The target was the CdiI immunity protein domain-containing protein from Micromonosporaceae.

Target sequence: METNSWKGHVNGILYGIQFDQALDDTVVTRVADGVLGGLYPGDRAETLDALDQALRYSGPLNDQAETHHSEESIRAFLGRLSTVLSTRG

Starting minibinder sequence: SLERLLDAFARVTGSEALVRRLLQFNEEIMTPDAPKEDLRRLKEGNRRFVEEQVEDAAEERARRGEPVSRAELREVEEALREVDAEIEALIQ

A model of the two together, with the target as the first chain:
């Protein structure tokens, strides 16, 4: 999973949450279920690799999609998503 | 139209999952009753999503020796502009 792949993964995830008012545990669970259910490109392992690369990225993640969520909110959300995907199945 | 965009996007990306995401949000939000802020977000979100996923697919296909053609790119661009126009009409 190289650099361009993680950006596409993050773009797809952020596109899917653009209408959520808050990135709470309900949203994390919905997205995690979606990843495991095949609603996103890439399987669990590929998504975890993309999240790891995104969380290490020093530049803004909020530039990867059109979003009103703050950079801090996005990073917290992606971290929680990574944790949930790591502990499931 | 949305169907035209979905077909062009599918040809470039080869991803049923990405096509479903695009369809889902456009069907759910693109209505006369939608808040205008949601329609504006959808319009910008579509452009950003399609551009990024096409770029990602083009880079991957180039690595495999299967570059995206000018015709495939043009078709996505034209279809996206049509969807943008439909959304803008709902905003007005």
């Amino acid at each position: 999973m190289e650099t361009n792949s993680w950006k596409g993964h993050v773009n797809g995830i952020l596109y899917g949450i653009q209408f959520d008012q808050a990135l709470d545990d309900t949203v994390v669970t919905r997205v995690a279920d979606g990843v495991l259910g095949g609603l996103y490109p890439g399987d669990r392992a590929e998504t975890l690799d993309a999240l790891d690369q995104a969380l290490r990225y020093s530049g803004p993640l909020n530039d990867q999609a059109e979003t009103h969520h703050s950079e801090e909110s996005i990073r917290a959300f992606l971290g929680r998503l990574s944790t949930v995907l790591s502990t499931r199945g | 139209s949305l169907e035209r965009l979905l077909d062009a996007f599918a040809r470039v990306t080869g991803s049923e999952a990405l096509v479903r995401r695009l369809l889902q949000f456009n069907e759910e939000i693109m209505t006369p009753d939608a808040p205008k802020e949601d329609l504006r977000r959808l319009k910008e979100g579509n452009r950003r999503f399609v551009e990024e996923q096409v770029e990602d697919a083009a880079e991957e296909r180039a690595r495999r020796g299967e570059p995206v053609s000018r015709a495939e790119l043009r078709e996505v661009e034209e279809a996206l502009r049509e969807v943008d126009a439909e959304i803008e009409a709902l905003i007005q």

All structures and binding outcomes below were computed predictions, with no measurements behind them.

The first trial, Phe25Gln in binder helix 2, was predicted to be highly beneficial for binding relative to the starting design. Phe25 had rested against target Tyr15, Gly16 and Phe19. Glutamine kept both aromatic contacts and added a hydrogen bond to the Tyr15 backbone, which suggested that an amide could satisfy a polar group that the phenyl ring could not. Binder Arg21 also gained contact with target Tyr15, and binder Arg41 with target Phe19. This variant became the parent, the best design so far and the basis for further mutation.

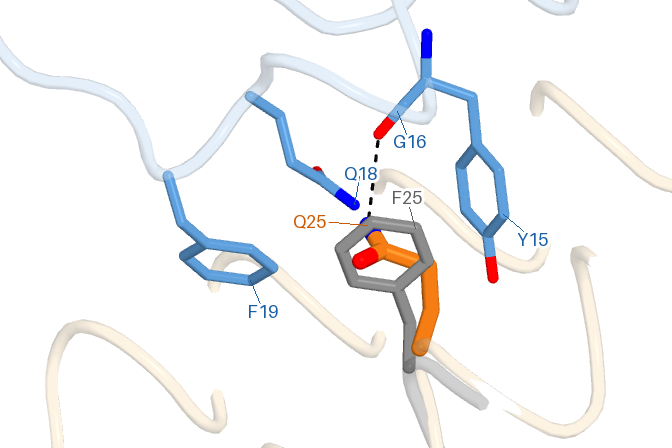
Phe25Gln is shown with the old side chain in gray, the new one in orange, and target Tyr15, Gly16, Gln18 and Phe19 in blue. Only one of the repeated predictions is pictured each time, with dashes for its possible hydrogen bonds; some don't hold up in repeat predictions, and the text doesn't count them.

Glu44Arg, in helix 3, was judged a gain for predicted binding. The glutamate had lain against target Glu66, bringing two negative charges together. Arginine preserved the packing and formed a salt bridge, so the gain probably came from replacing repulsion with attraction. The mutation was carried forward.

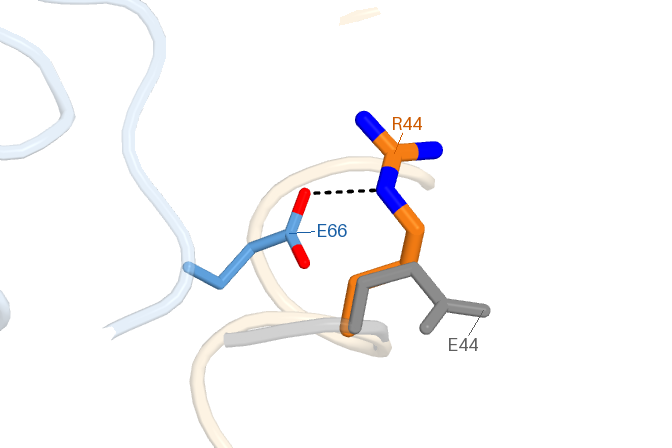
Glu44Arg is shown beside target Glu66.

Adding Gly45Arg to helix 3 was expected to make binding much weaker. Gly45 had only grazed target Tyr15, Gln18 and Glu66, and the arginine variant could not be placed reliably on the target. Glycine may have allowed a close approach that left no room for a long side chain.

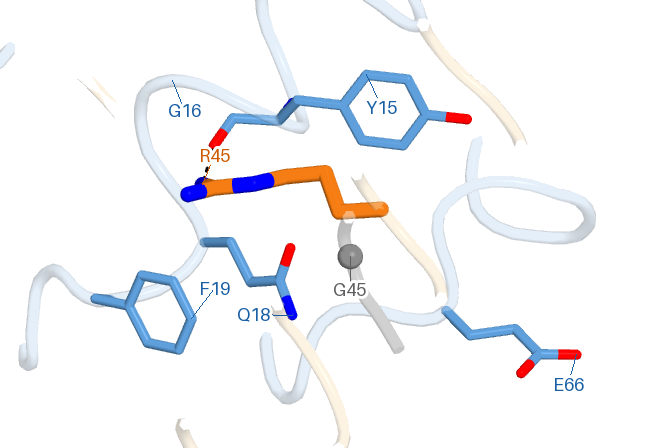
Gly45Arg is shown with target Tyr15, Gly16, Gln18, Phe19 and Glu66.

Comparing Arg41Glu in helix 3 with the parent gave the parent a large predicted advantage. Arg41 had packed against target Phe19 and His68. Glutamate kept both contacts, reached Gln18 and hydrogen-bonded to His68, but binder Arg20 lost its contacts with target Gly38 and Leu39, and binder Arg44 stopped packing against target Glu66. A negative charge in the neighborhood of Glu66 may have cost more than the new hydrogen bond supplied.

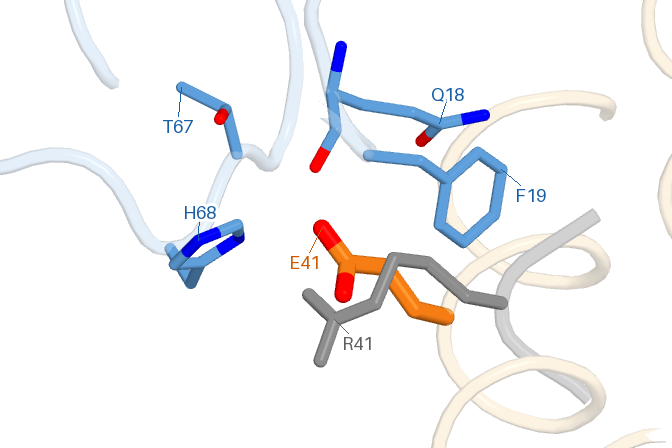
Arg41Glu is shown with target Gln18, Phe19, Thr67 and His68.

Asn46Gln, also in helix 3, was predicted to be highly detrimental to binding relative to the parent. Asn46 had formed a hydrogen bond with target Tyr15, whereas the variant yielded no dependable model of the complex. Glutamine carries the same amide one methylene farther out, so the site appeared to depend on side-chain length.

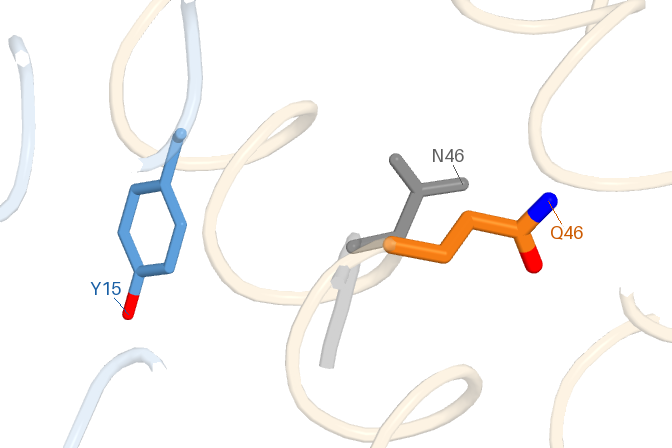
Asn46Gln is shown beside target Tyr15.

Glu59Ala was a non-event for computed binding. This helix 3 glutamate had made only marginal contact with target Asn4, and alanine had no persistent partner on the target. The position probably lay too far toward the edge of the interface to matter, and the parent was retained.

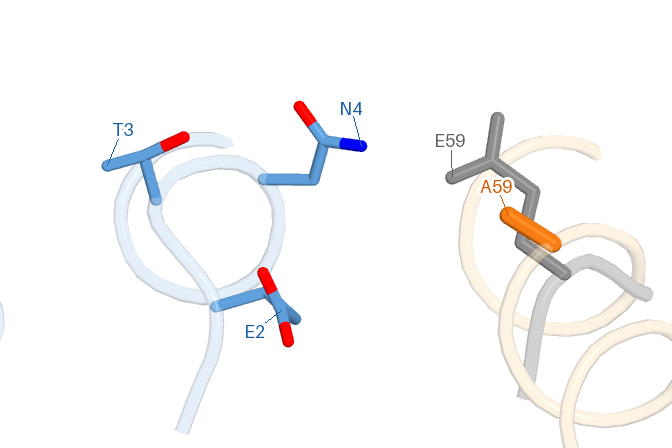
Glu59Ala is shown with target Glu2, Thr3 and Asn4.

Introducing Leu22His into helix 2 was expected to weaken binding greatly. Leu22 had scarcely reached target Tyr15, yet with histidine the binding arrangement became uncertain. So slight a contact did not explain the loss, although the leucine may have supported the binder's own helical packing.

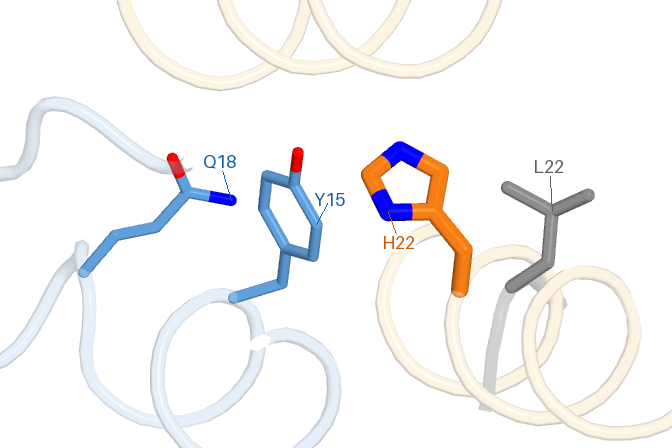
Leu22His is shown with target Tyr15 and Gln18.

Between Arg41Val and the parent, the predicted advantage went to the parent. Valine kept the contact with target Phe19 and added Gln18, but no longer reached His68. Losing arginine's length and positive charge was a plausible cause, and the branched valine side chain is also less suited to a helix.

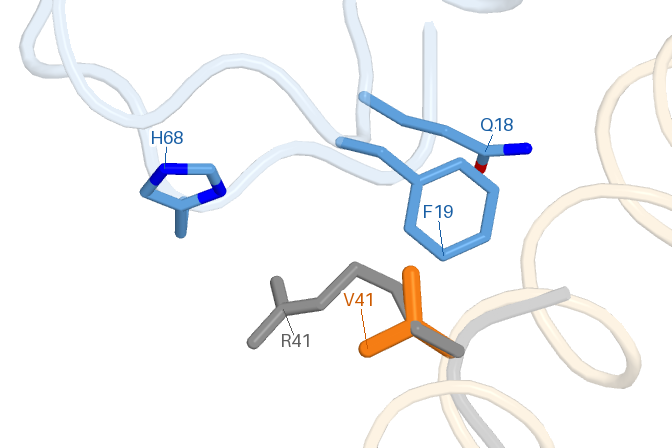
Arg41Val is shown with target Gln18, Phe19 and His68.

Relative to the parent, Leu22Lys was modelled as highly detrimental to binding. In place of leucine's glancing contact with target Tyr15, there was again no trustworthy bound structure to inspect. Flexible lysine had fared poorly just as the histidine ring had, which pointed to a need for hydrophobic character at this binder position.

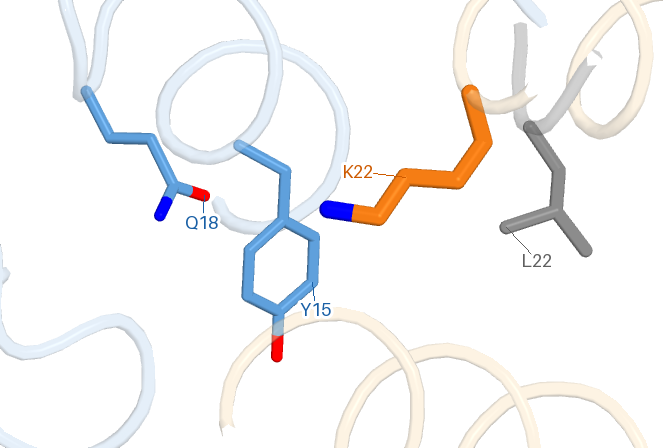
Leu22Lys is shown with target Tyr15 and Gln18.

Phe49Pro, in helix 3, amounted to a large loss for predicted binding. Phe49 had covered target Gly12 and Tyr15, while proline touched only Tyr15. The binder shifted on the target: its Ala17 and Leu18 left target Pro41, and Ala17 traded target Tyr40 for Leu39. Proline both removed a broad aromatic surface and probably distorted the helix, and the trial could not separate these effects.

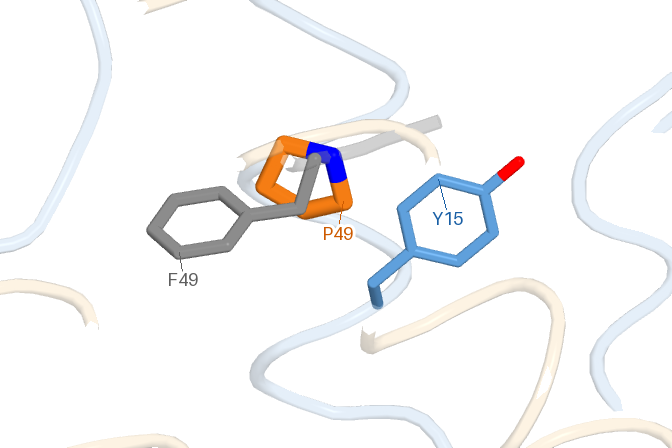
Phe49Pro is shown beside target Tyr15, with the old binder superimposed on the new pose.

Placing Leu22Ser in the binder was expected to make binding far weaker. Serine, like leucine, only brushed target Tyr15. However, binder Ala17 lost target Tyr40 and Pro41, and binder Arg20 lost its hydrogen bond to the target Gly38 backbone. With three polar replacements of different sizes all disfavored, Leu22 seemed to act indirectly by holding helix 2 in position.

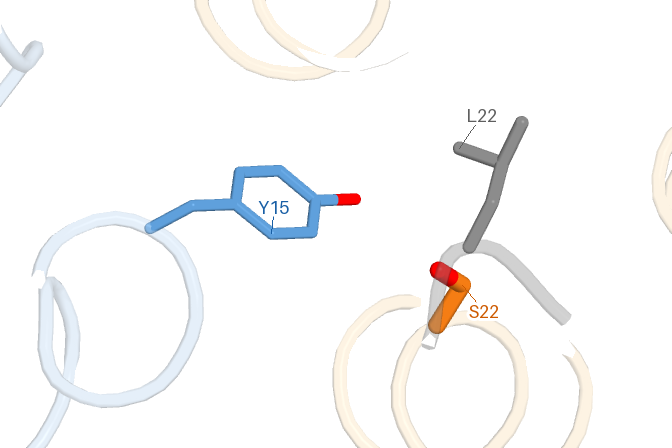
Leu22Ser is shown beside target Tyr15.

Glu60Ser against the parent was a tie in predicted binding. Glu60, in helix 3, had just skimmed target Met1, and serine made no lasting contact. Like its neighbor at position 59, this glutamate appeared to contribute little, and the mutation was not kept.

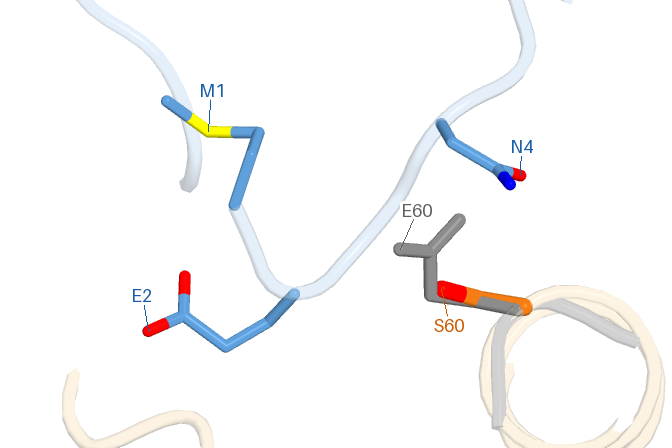
Glu60Ser is shown with target Met1, Glu2 and Asn4.

Arg41His was predicted to be detrimental to binding relative to the parent. Histidine retained target Phe19 and lost His68, while hydrogen-bonding to Gln18 and touching Glu66 and Thr67. Binder Gln25 moved its hydrogen bond from the target Tyr15 backbone to Gln18, and binder Arg20 lost its bond to target Gly38. The results at position 41 fitted a preference for positive charge, since valine and the largely neutral histidine did less harm than glutamate.

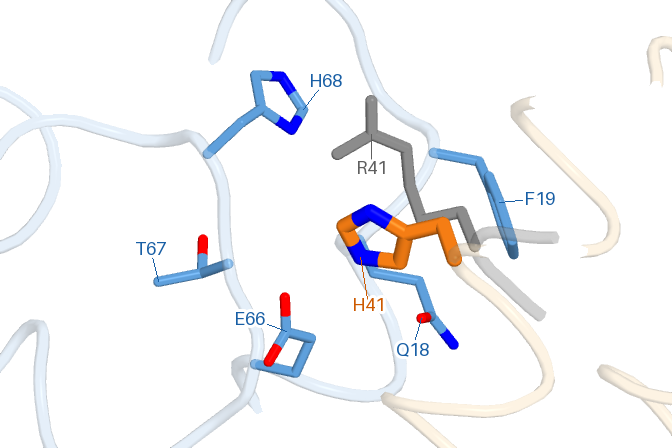
Arg41His is shown with target Gln18, Phe19, Glu66, Thr67 and His68.

Arg21Leu, in helix 2, registered as a gain for computed binding. Arg21 had packed against target Tyr15 and Tyr40 and hydrogen-bonded to the latter. Leucine gave up that bond but kept both tyrosines and added Gly12 and Leu39. Binder Gln24 replaced Arg20 against target Leu39, while binder Gln25 gained target Gly16 and switched its hydrogen bond from the Tyr15 backbone to Gln18. A compact, uncharged residue apparently fitted this mostly nonpolar patch better, and the variant became the parent.

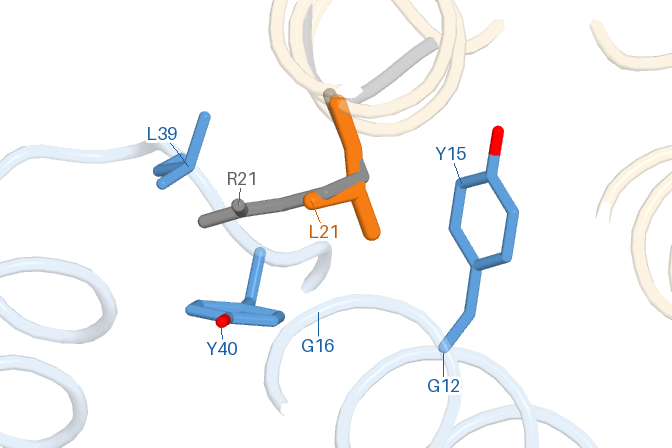
Arg21Leu is shown with target Gly12, Tyr15, Gly16, Leu39 and Tyr40.

Adding Leu21Tyr to this parent was expected to weaken binding sharply. Tyrosine kept leucine's contacts except target Leu39, and formed hydrogen bonds to target Tyr40 and the backbones of Gly12 and Gly16. Around it, binder Ala17, Gln24 and Gln25 lost their packing against target Tyr40, Leu39 and Gly16, respectively. The bulky ring may have made its bonds at the expense of its neighbors' fit.

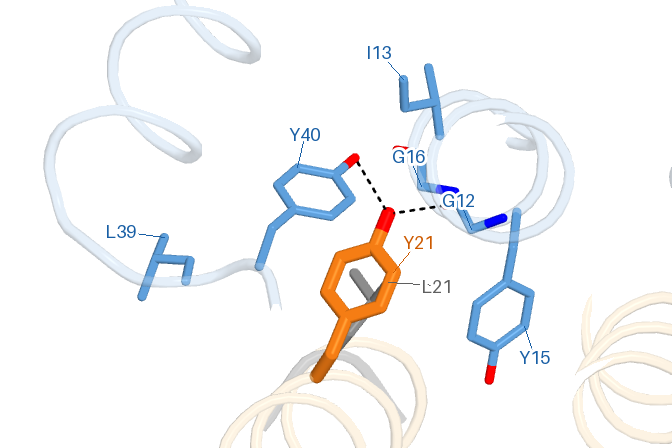
Leu21Tyr is shown with target Gly12, Ile13, Tyr15, Gly16, Leu39 and Tyr40.

The comparison of Asp38Ile in helix 3 with the parent strongly favored the parent in predicted binding. Both side chains lay against target Phe19, so the local contact did not account for the result. Farther along the helix, binder Arg41 lost target His68, and binder Arg44 lost its packing and salt bridge with target Glu66, which paired with binder Arg48 instead. Asp38 may have helped to organize these arginines.

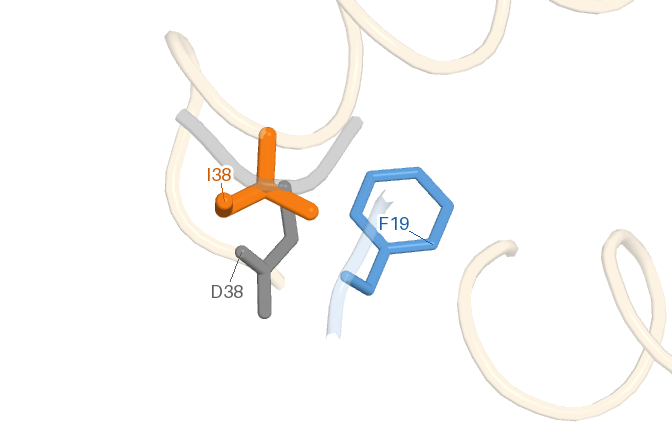
Asp38Ile is shown beside target Phe19.

Ala17Trp, in helix 2, was computed to be highly detrimental to binding relative to the parent. Alanine had sat against target Tyr40 and Pro41. Tryptophan kept both and extended to target Leu39, which binder Leu21 then no longer touched. The large indole probably crowded a site that a methyl group already filled adequately.

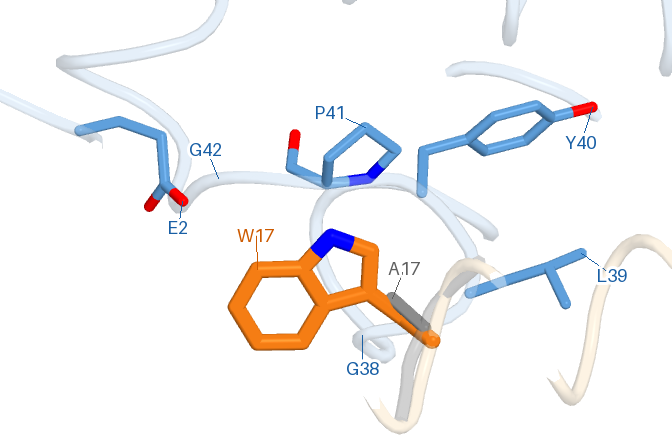
Ala17Trp is shown with target Glu2, Gly38, Leu39, Tyr40, Pro41 and Gly42.

Leu21Gln was judged essentially neutral for predicted binding. Of leucine's packing against target Gly12, Tyr15, Leu39 and Tyr40, glutamine preserved only that with Tyr40, but it added a hydrogen bond to the Gly12 backbone. That bond may have offset the lost packing, suggesting that moderate size and lack of charge mattered more here than hydrophobicity alone. Leucine was retained.

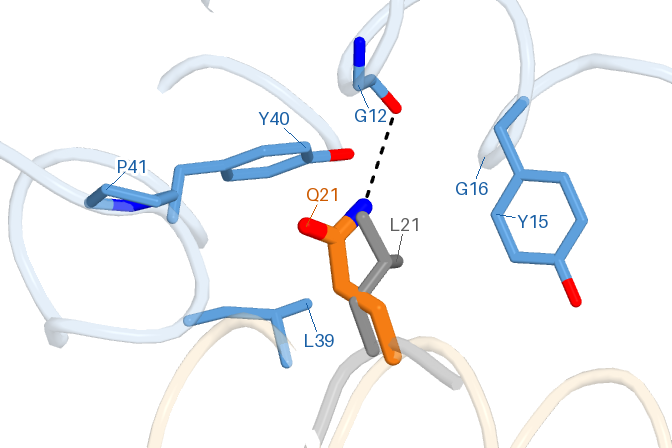
Leu21Gln is shown with target Gly12, Tyr15, Gly16, Leu39, Tyr40 and Pro41.

The best design overall combined Phe25Gln, Glu44Arg and Arg21Leu. It was predicted to bind far better than the starting design, and its interface was modelled with confidence.

Final sequence: SLERLLDAFARVTGSEALVRLLLQQNEEIMTPDAPKEDLRRLKRGNRRFVEEQVEDAAEERARRGEPVSRAELREVEEALREVDAEIEALIQ

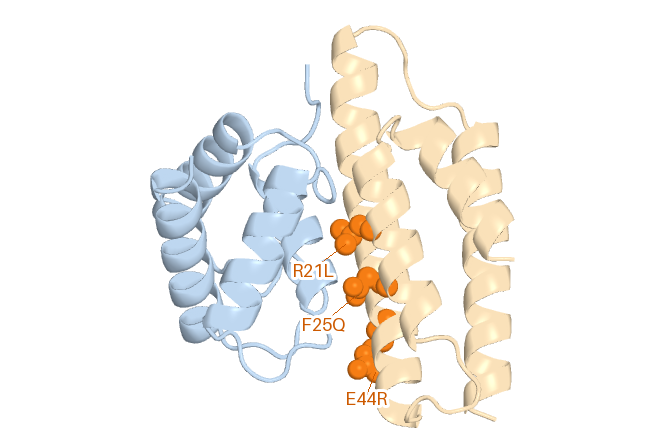
The whole final complex is shown with the target in pale blue, the binder in pale orange, and the side chains that differ from the start as orange spheres.

Taken together, the predictions favored a binder that laid two helices across target Tyr15 and Phe19 and the adjoining loops. On helix 2, they favored a small residue at position 17 against target Tyr40 and Pro41, a medium-sized uncharged residue such as leucine or glutamine at 21, a supporting leucine at 22 and a hydrogen-bonding glutamine at 25. On helix 3, they favored aspartate at 38, arginine at 41 against target Phe19 and His68, and arginine at 44 opposite target Glu66, with Gly45, Asn46 and Phe49 preserved around target Tyr15. Binder Asn26, Arg48, Gln53 and Asp56 supplied further modelled hydrogen bonds but were not varied, while positions 59 and 60 tolerated smaller residues. The predictions disfavored negative charge at 41 or 44, bulky side chains at 17, 21 or 45, polar residues at 22, isoleucine at 38, a longer amide at 46 and proline at 49, even where the replacement made new contacts of its own.